Scientist: The target is a right-handed parallel beta-helix repeat-containing protein from Cytobacillus horneckiae, possibly just one domain of it.

Target sequence: MKILYNTFEGCTYRAIRVFKFRDVLIEGNTFKDCFGSIYVGASSNDSKAGDTILINNNKFDGATGNVSPISINGVTGALTKNVKVINNTFKNLSHVSGGAIYLNFSTSIFVSYNHFFDISRALWVQNSENVTFESNKTDVTSLELVYAHFTKNFNCIGNTVKEAKKIGINLD

Starting minibinder: MEKKILEIKDAEELPDGSYLIRIVFDKKDFFVPLYAKSKPKPGSKVKATIKLLGKNAKGDPIYFFTPEEV

Co-folded model of the target and the binder:
């Protein structure tokens, strides 16, 4: 599945919802003032989660809800896996308490080479494993850069932050 | 890593006063942050380092651009 070079503006719910996926590419899209932008879900009813998504070279500008622009969700017993969030730009998200990128029940996750401008936090991750946050650049956060909770094998390498107004990396 | 001169197609201001430029490379649009003293005009040029980060599952290249400050 390919979602390429679209503009989503003012969506009153998730602009893209993907469930139980295999091999998804979301590239070159602009999301402006949507309630939420990309939701990746899994089904607890059949314990099936998605496998292999690349979110690359997208622009996320503002949000109308208190909802992360990228939300990646597995379930107990079926982790969403092989997720790459690479080369994206996030801006005007300081009010979104869940952060720019939210991960839950996920594994084999790479969040790399992204740029964040005026955000709450870059990454909130929980109930996940094998997560790499690498080579991202951030100007300012209103909360911490990363919040990780109940997460195994988390790697935070080579990132820069100009100003973190709270804890940089919070491992709980 | 490869250095190229790229044409800026448009630009918008970022919250830190830098600019998000749109460039075309390999027949695709890319959104790239650029530090500059003023808003780049369409048609202007920027030199950038291009890094191949890998390929997606279909074999398409994934590029990362680091423009020189202006």
């Amino acid at each position: 599945m390919k979602i390429l070079y679209n503009t989503f503006e003012g969506c009153t719910y998730r602009a893209i919802r993907v469930f139980k996926f295999r091999d998804v590419l979301i590239e070159g899209n602009t999301f402006k003032d949507c309630f939420g932008s990309i939701y990746v879900g899994a089904s607890s009813n059949d314990s099936k989660a998605g496998d292999t998504i690349l979110i690359n070279n997208n622009k996320f500008d503002g949000a109308t809800g208190n909802v992360s622009p990228i939300s990646i969700n597995g379930v107990t017993g079926a982790l969403t896996k092989n997720v790459k969030v690479i080369n994206n730009t996030f801006k005007n998200l300081s009010h979104v308490s869940g952060g720019a990128i939210y991960l839950n029940f996920s594994t084999s996750i790479f969040v790399s080479y992204n740029h964040f401008f005026d955000i709450s936090r870059a990454l909130w991750v929980q109930n996940s494993e094998n997560v790499t946050f690498e080579s991202n650049k951030t100007d300012v956060t209103s909360l911490e850069l990363v919040y990780a909770h109940f997460t195994k094998n988390f790697n935070c390498i080579g990132n820069t932050v100009k100003e973190a107004k709270k804890i940089g990396i919070n491992l709980d | 890593m490869e250095k190229k001169i790229l044409e800026i197609k448009d630009a918008e201001e970022l919250p830190d006063g830098s600019y998000l430029i749109r460039i075309v490379f390999d027949k695709k649009d890319f959104f790239v942050p650029l530090y500059a003293k003023s808003k780049p005009k369409p048609g202007s040029k920027v030199k950038a380092t291009i890094k191949l980060l890998g390929k997606n599952a279909k074999g398409d290249p994934i590029y990362f651009f680091t423009p020189e400050e202006v």

The structures and binding effects here are computed rather than measured, and may be mistaken.

With that binder as the template, what does K51E/Y63H do?

Colleague: Predicted binding hardly changes, so the template stays. Binder K51, in strand 4, hydrogen-bonds to target Y113, which glutamate only grazes, suggesting that bond is dispensable. Position 63, in strand 5, hydrogen-bonds to target N87 through its backbone, and histidine does so too.

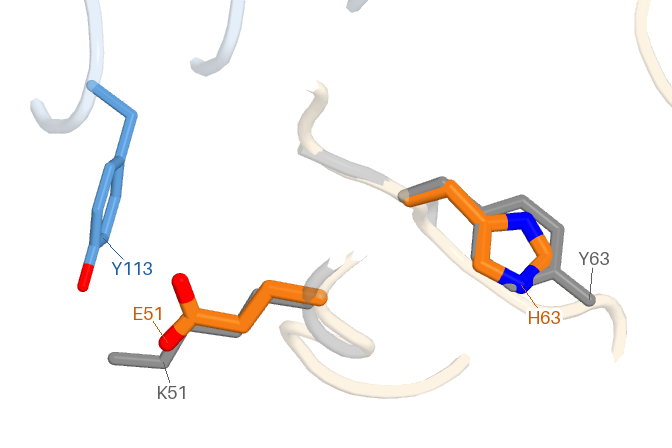
Y63H and K51E with target Y113, showing old side chains in gray, new ones in orange and target residues in blue. In every panel, a dashed line is a polar contact in that particular model; the text follows the consensus of the predictions, so the two can differ.

Scientist: What about F30N/D60I?

Colleague: The calculation has no real preference, and the template is kept. In binder strand 3, F30 rests against target N57, while the smaller asparagine scarcely reaches it. Binder position 60 has no consistent target contact as either residue.

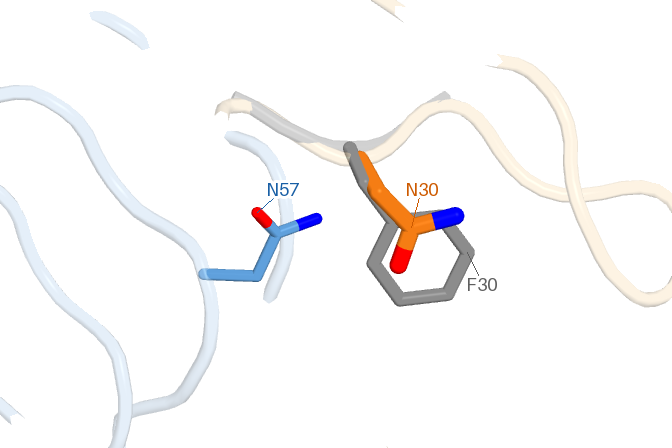
F30N beside target N57.

Scientist: And P15W/F30T?

Colleague: That pair is predicted to destabilize the complex. Binder P15, in strand 1, lies against target K91, F117 and D118. Tryptophan may be too bulky there, but the design has no reliable pose, and threonine also replaces the ring that touches target N57.

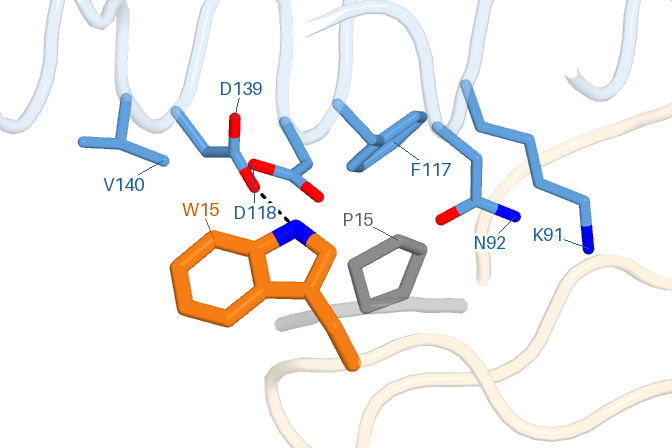
P15W among target K91, F117, D118 and D139.

Scientist: How does E12Q/L53Q fare?

Colleague: It is a predicted loss, with the binder's placement uncertain. In the template, E12 of strand 1 forms salt bridges with target K59 and K91, despite the nearby acidic D61, and L53 of strand 4 packs against target Y113. Glutamine removes the charge from one and makes the other polar, so either could matter.

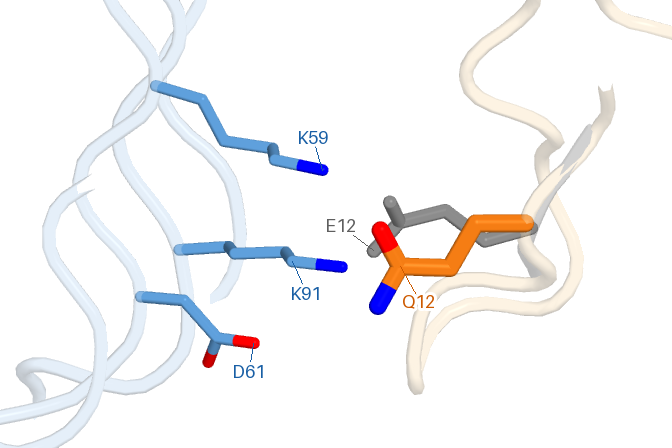
E12Q laid onto the template's pose, near target K59, D61 and K91.

Scientist: What happens with D16Q/L20P?

Colleague: Binding is predicted to be weaker, and no dependable pose emerges. The binder's loop residue D16 touches target F117 and the like-charged D139, and pairs with K162. Binder L20, in strand 2, lies on target K59 and T89. Proline lacks a backbone NH and could disrupt that strand, though its effect can't be separated from the glutamine's.

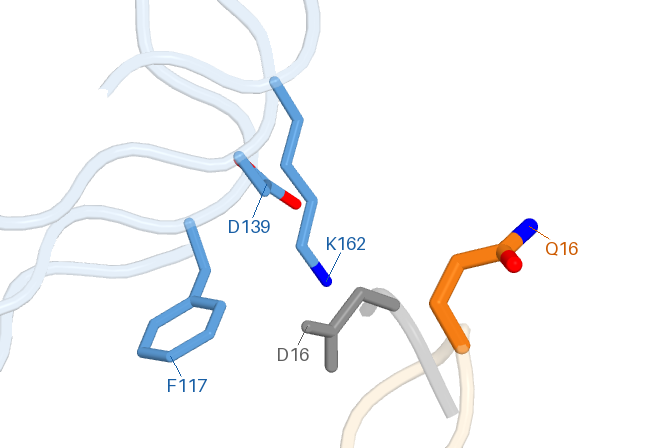
D16Q laid onto the template's pose, near target F117, D139 and K162.

Scientist: What does the calculation make of P33I/F64L?

Colleague: It comes out about even, so neither mutation is kept. Isoleucine in binder strand 3 covers target H115 and F117, as proline does. Leucine in strand 5 retains phenylalanine's contact with target Y113 but loses H115. Elsewhere, binder D60 gains a salt bridge to target K2, while binder P15 leaves target K91 and D118.

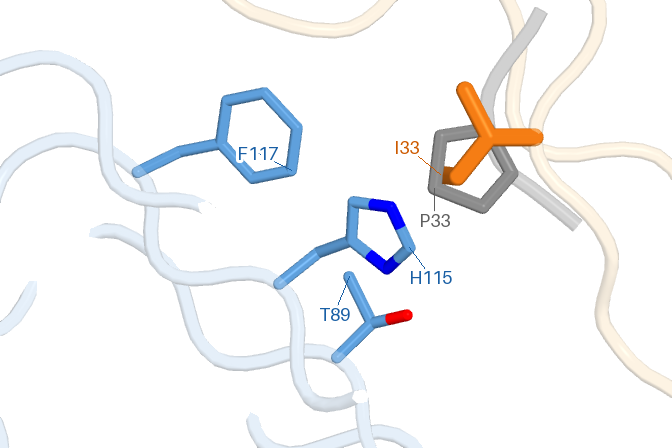
P33I with target T89, H115 and F117.

Scientist: And F31T by itself?

Colleague: The calculation disfavors it and cannot place the binder with confidence. Binder F31, in strand 3, lays its ring on target G28 and K59, and its backbone hydrogen-bonds to target N57. Glycine leaves room for a broad side chain, and small, polar threonine probably cannot fill it.

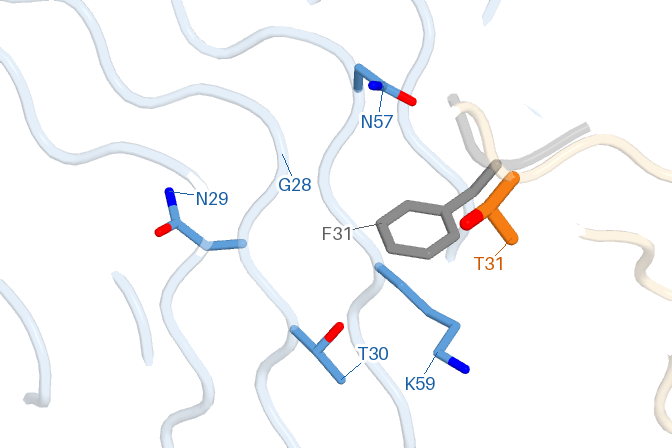
F31T with target G28, N57 and K59.

Scientist: What comes of F30Y/K58R?

Colleague: This design is predicted to bind more tightly and becomes the template. Tyrosine keeps binder position 30 against target N57. In a binder loop, arginine still touches target K2, but their positive charges now sit close, and lysine's salt bridge to target D23 is absent. These contacts don't explain the gain.

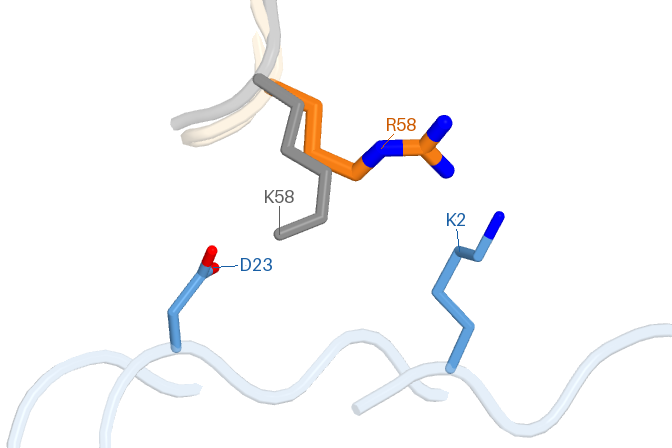
K58R near target K2 and D23.

Scientist: What does F64H do on that background?

Colleague: It gives a large predicted gain and is carried forward. Binder F64 packs against target Y113 and H115. Histidine gives up H115, stays on Y113 and adds a hydrogen bond to target N87. The earlier leucine also kept only Y113, with no gain in its design, so the likely advantage is a ring that can both pack and hydrogen-bond.

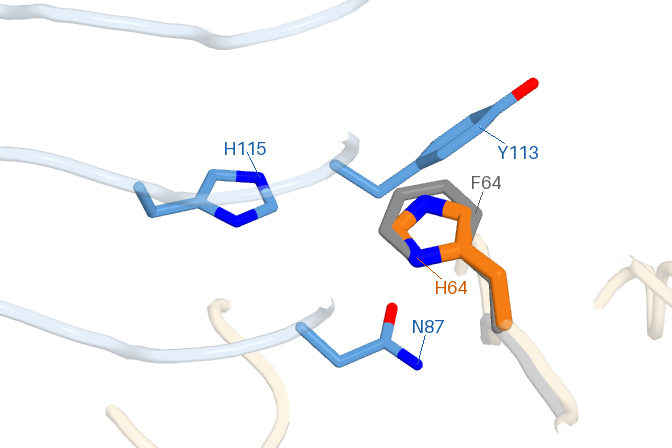
F64H with target N87, Y113 and H115.

Scientist: How about L14A/F31I?

Colleague: Much weaker binding is predicted. Alanine in binder strand 1 still touches target F117, as leucine does. Isoleucine at binder position 31 keeps the backbone bond to target N57 but loses the ring's packing on G28, N57 and K59. Binder L20 also shifts from target K59 toward K91 and F117. Losing the ring fits the F31T result, although alanine may contribute.

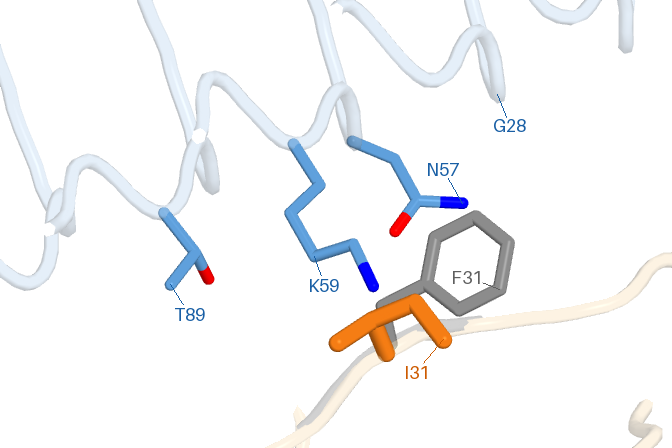
F31I with target G28, N57, K59 and T89.

Scientist: And D16F/L53V?

Colleague: They are strongly disfavored by the calculation, with no trustworthy pose. Phenylalanine at binder position 16 would put a nonpolar ring near target F117 but also beside the charged D139. Valine at binder position 53 may be too short to reach target Y113. Which matters more is unclear.

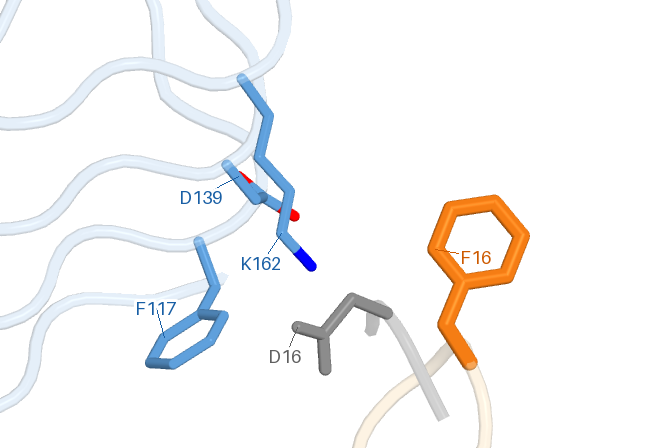
D16F laid onto the template's pose, near target F117, D139 and K162.

Scientist: What is the effect of D29K?

Colleague: It is predicted to destabilize the complex. Binder D29, in strand 3, packs on target Y5 and makes backbone hydrogen bonds to target Y5 and N57. Lysine keeps the packing but loses those bonds, and binder F31 stops packing on N57. A side chain can influence where its backbone sits, so aspartate may help position this stretch.

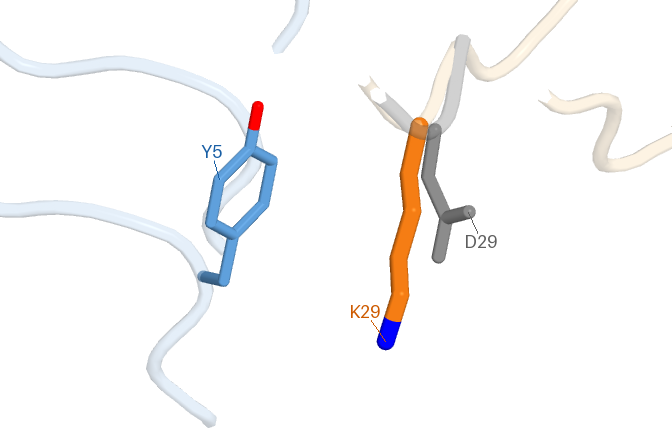
D29K beside target Y5.

Scientist: Where does F31K/L53P land?

Colleague: It is a large predicted loss, and the pose is unresolved. Lysine would replace the binder's ring with a positive charge beside target K59. Proline removes the leucine that meets target Y113 and may distort binder strand 4. Both are plausible causes.

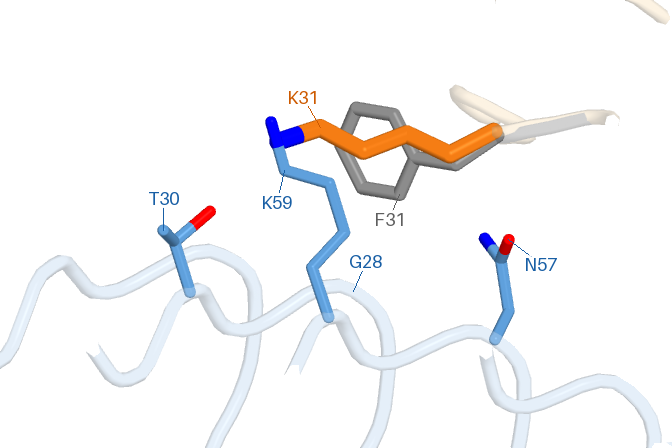
F31K laid onto the template's pose, near target G28, T30, N57 and K59.

Scientist: What about D16H/Y63N?

Colleague: That design is predicted to bind far more weakly. Histidine at binder position 16 loses target F117 but hydrogen-bonds to D139, relieving the like-charge pairing. Asparagine at binder position 63 keeps the backbone bond to target N87. The contacts offer no clear reason for so large a drop.

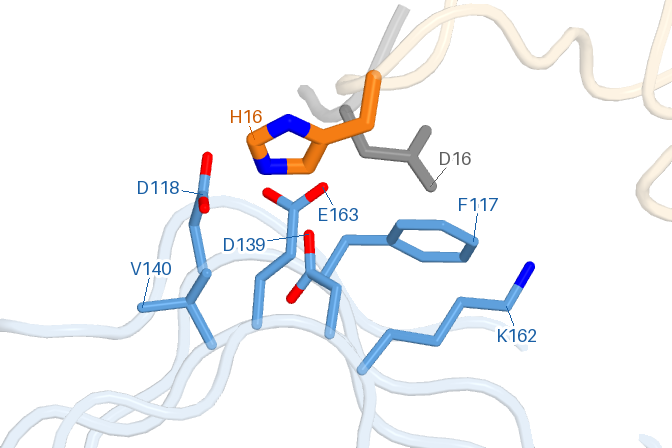
D16H with target F117, D118, D139 and K162.

Scientist: And D16R/A48V?

Colleague: The pair is predicted to stabilize the complex, making it the new template. Where aspartate faced a like charge, binder R16 forms salt bridges with target D118 and D139. Binder E13 gains a backbone hydrogen bond to target K91, binder L14 replaces P15 against that lysine, and binder S18 meets target F117. Position 48, in binder strand 4, has no steady target contact before or after. Charge matching is the likelier explanation, but valine could help indirectly.

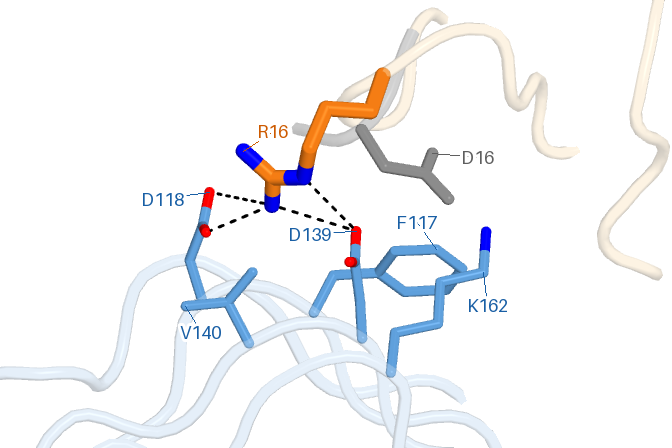
D16R with target F117, D118, D139 and K162.

Scientist: How does K28F/L53R do?

Colleague: The calculation strongly disfavors it and finds no convincing pose. Phenylalanine cannot make the salt bridge from K28, in binder strand 3, to target E27. Arginine puts a charge where binder L53 packs on target Y113. Every design replacing L53 is disfavored, though each also carries another mutation.

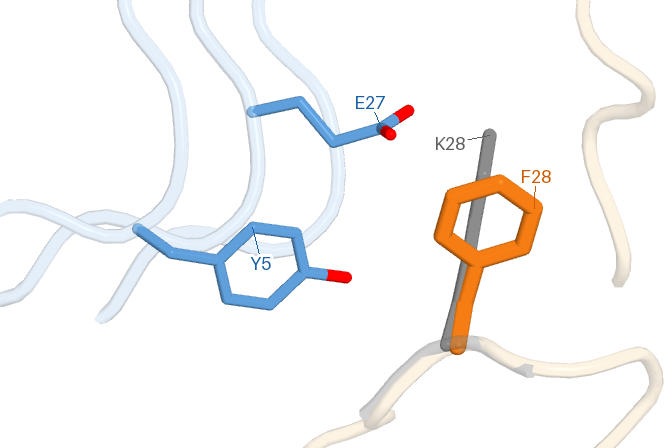
K28F laid onto the template's pose, near target Y5 and E27.

Scientist: What happens with E12H/F31V?

Colleague: They are predicted to destabilize the complex greatly, leaving the binder's position in doubt. Mostly neutral histidine is a poor substitute for binder E12 beside target K59 and K91. Valine offers much less surface than binder F31 for covering target G28, N57 and K59. The loss could reflect either or both.

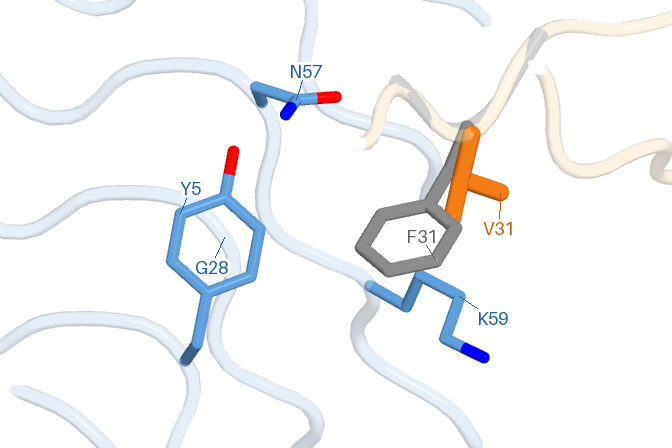
F31V laid onto the template's pose, near target Y5, G28, N57 and K59.

Scientist: Which design is best overall?

Colleague: The one carrying D16R/F30Y/A48V/K58R/F64H. It is predicted to bind much more tightly than the starting binder, with a confidently modelled interface. In it, binder R58 does pair with target D23, while Y30 is no longer among the steady contacts.

Final sequence: MEKKILEIKDAEELPRGSYLIRIVFDKKDYFVPLYAKSKPKPGSKVKVTIKLLGKNARGDPIYHFTPEEV

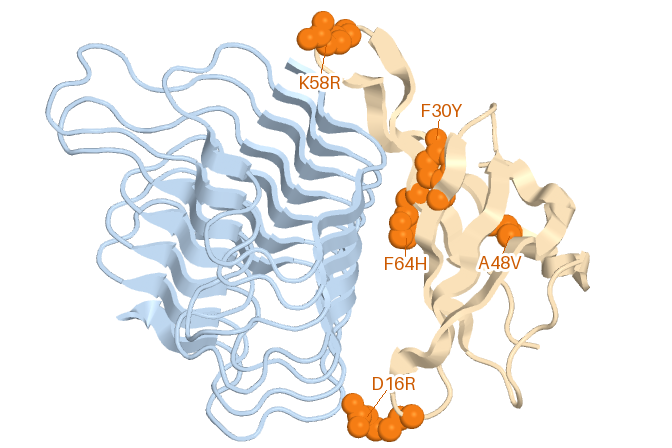
The final complex, with the target pale blue, the binder pale orange and side chains that differ from the start as orange spheres.

Scientist: So what does this target want from a binder?

Colleague: The predictions favor phenylalanine at binder position 31, over target G28 and K59, and aspartate at 29, where the backbone bonds to target Y5 and N57. At binder position 64 they favor histidine, which packs on target Y113 and hydrogen-bonds to N87. These preferences are the best supported, because single mutations isolate them.

Paired mutations suggest matching charges as well: binder R16 against target D118 and D139, binder E12 against target K59 and K91, and binder K28 against target E27. They also support keeping the binder's nonpolar contacts, with L53 on target Y113, L14 and P15 on target F117, and L20 on target K59 and T89. Binder positions 30, 33, 51 and 60 appear more tolerant.

The predictions argue against losing the ring at binder position 31 or putting lysine at 29. More tentatively, they disfavor removing the charges at 12 and 28, adding bulk at 15, and placing proline in the strands at 20 or 53.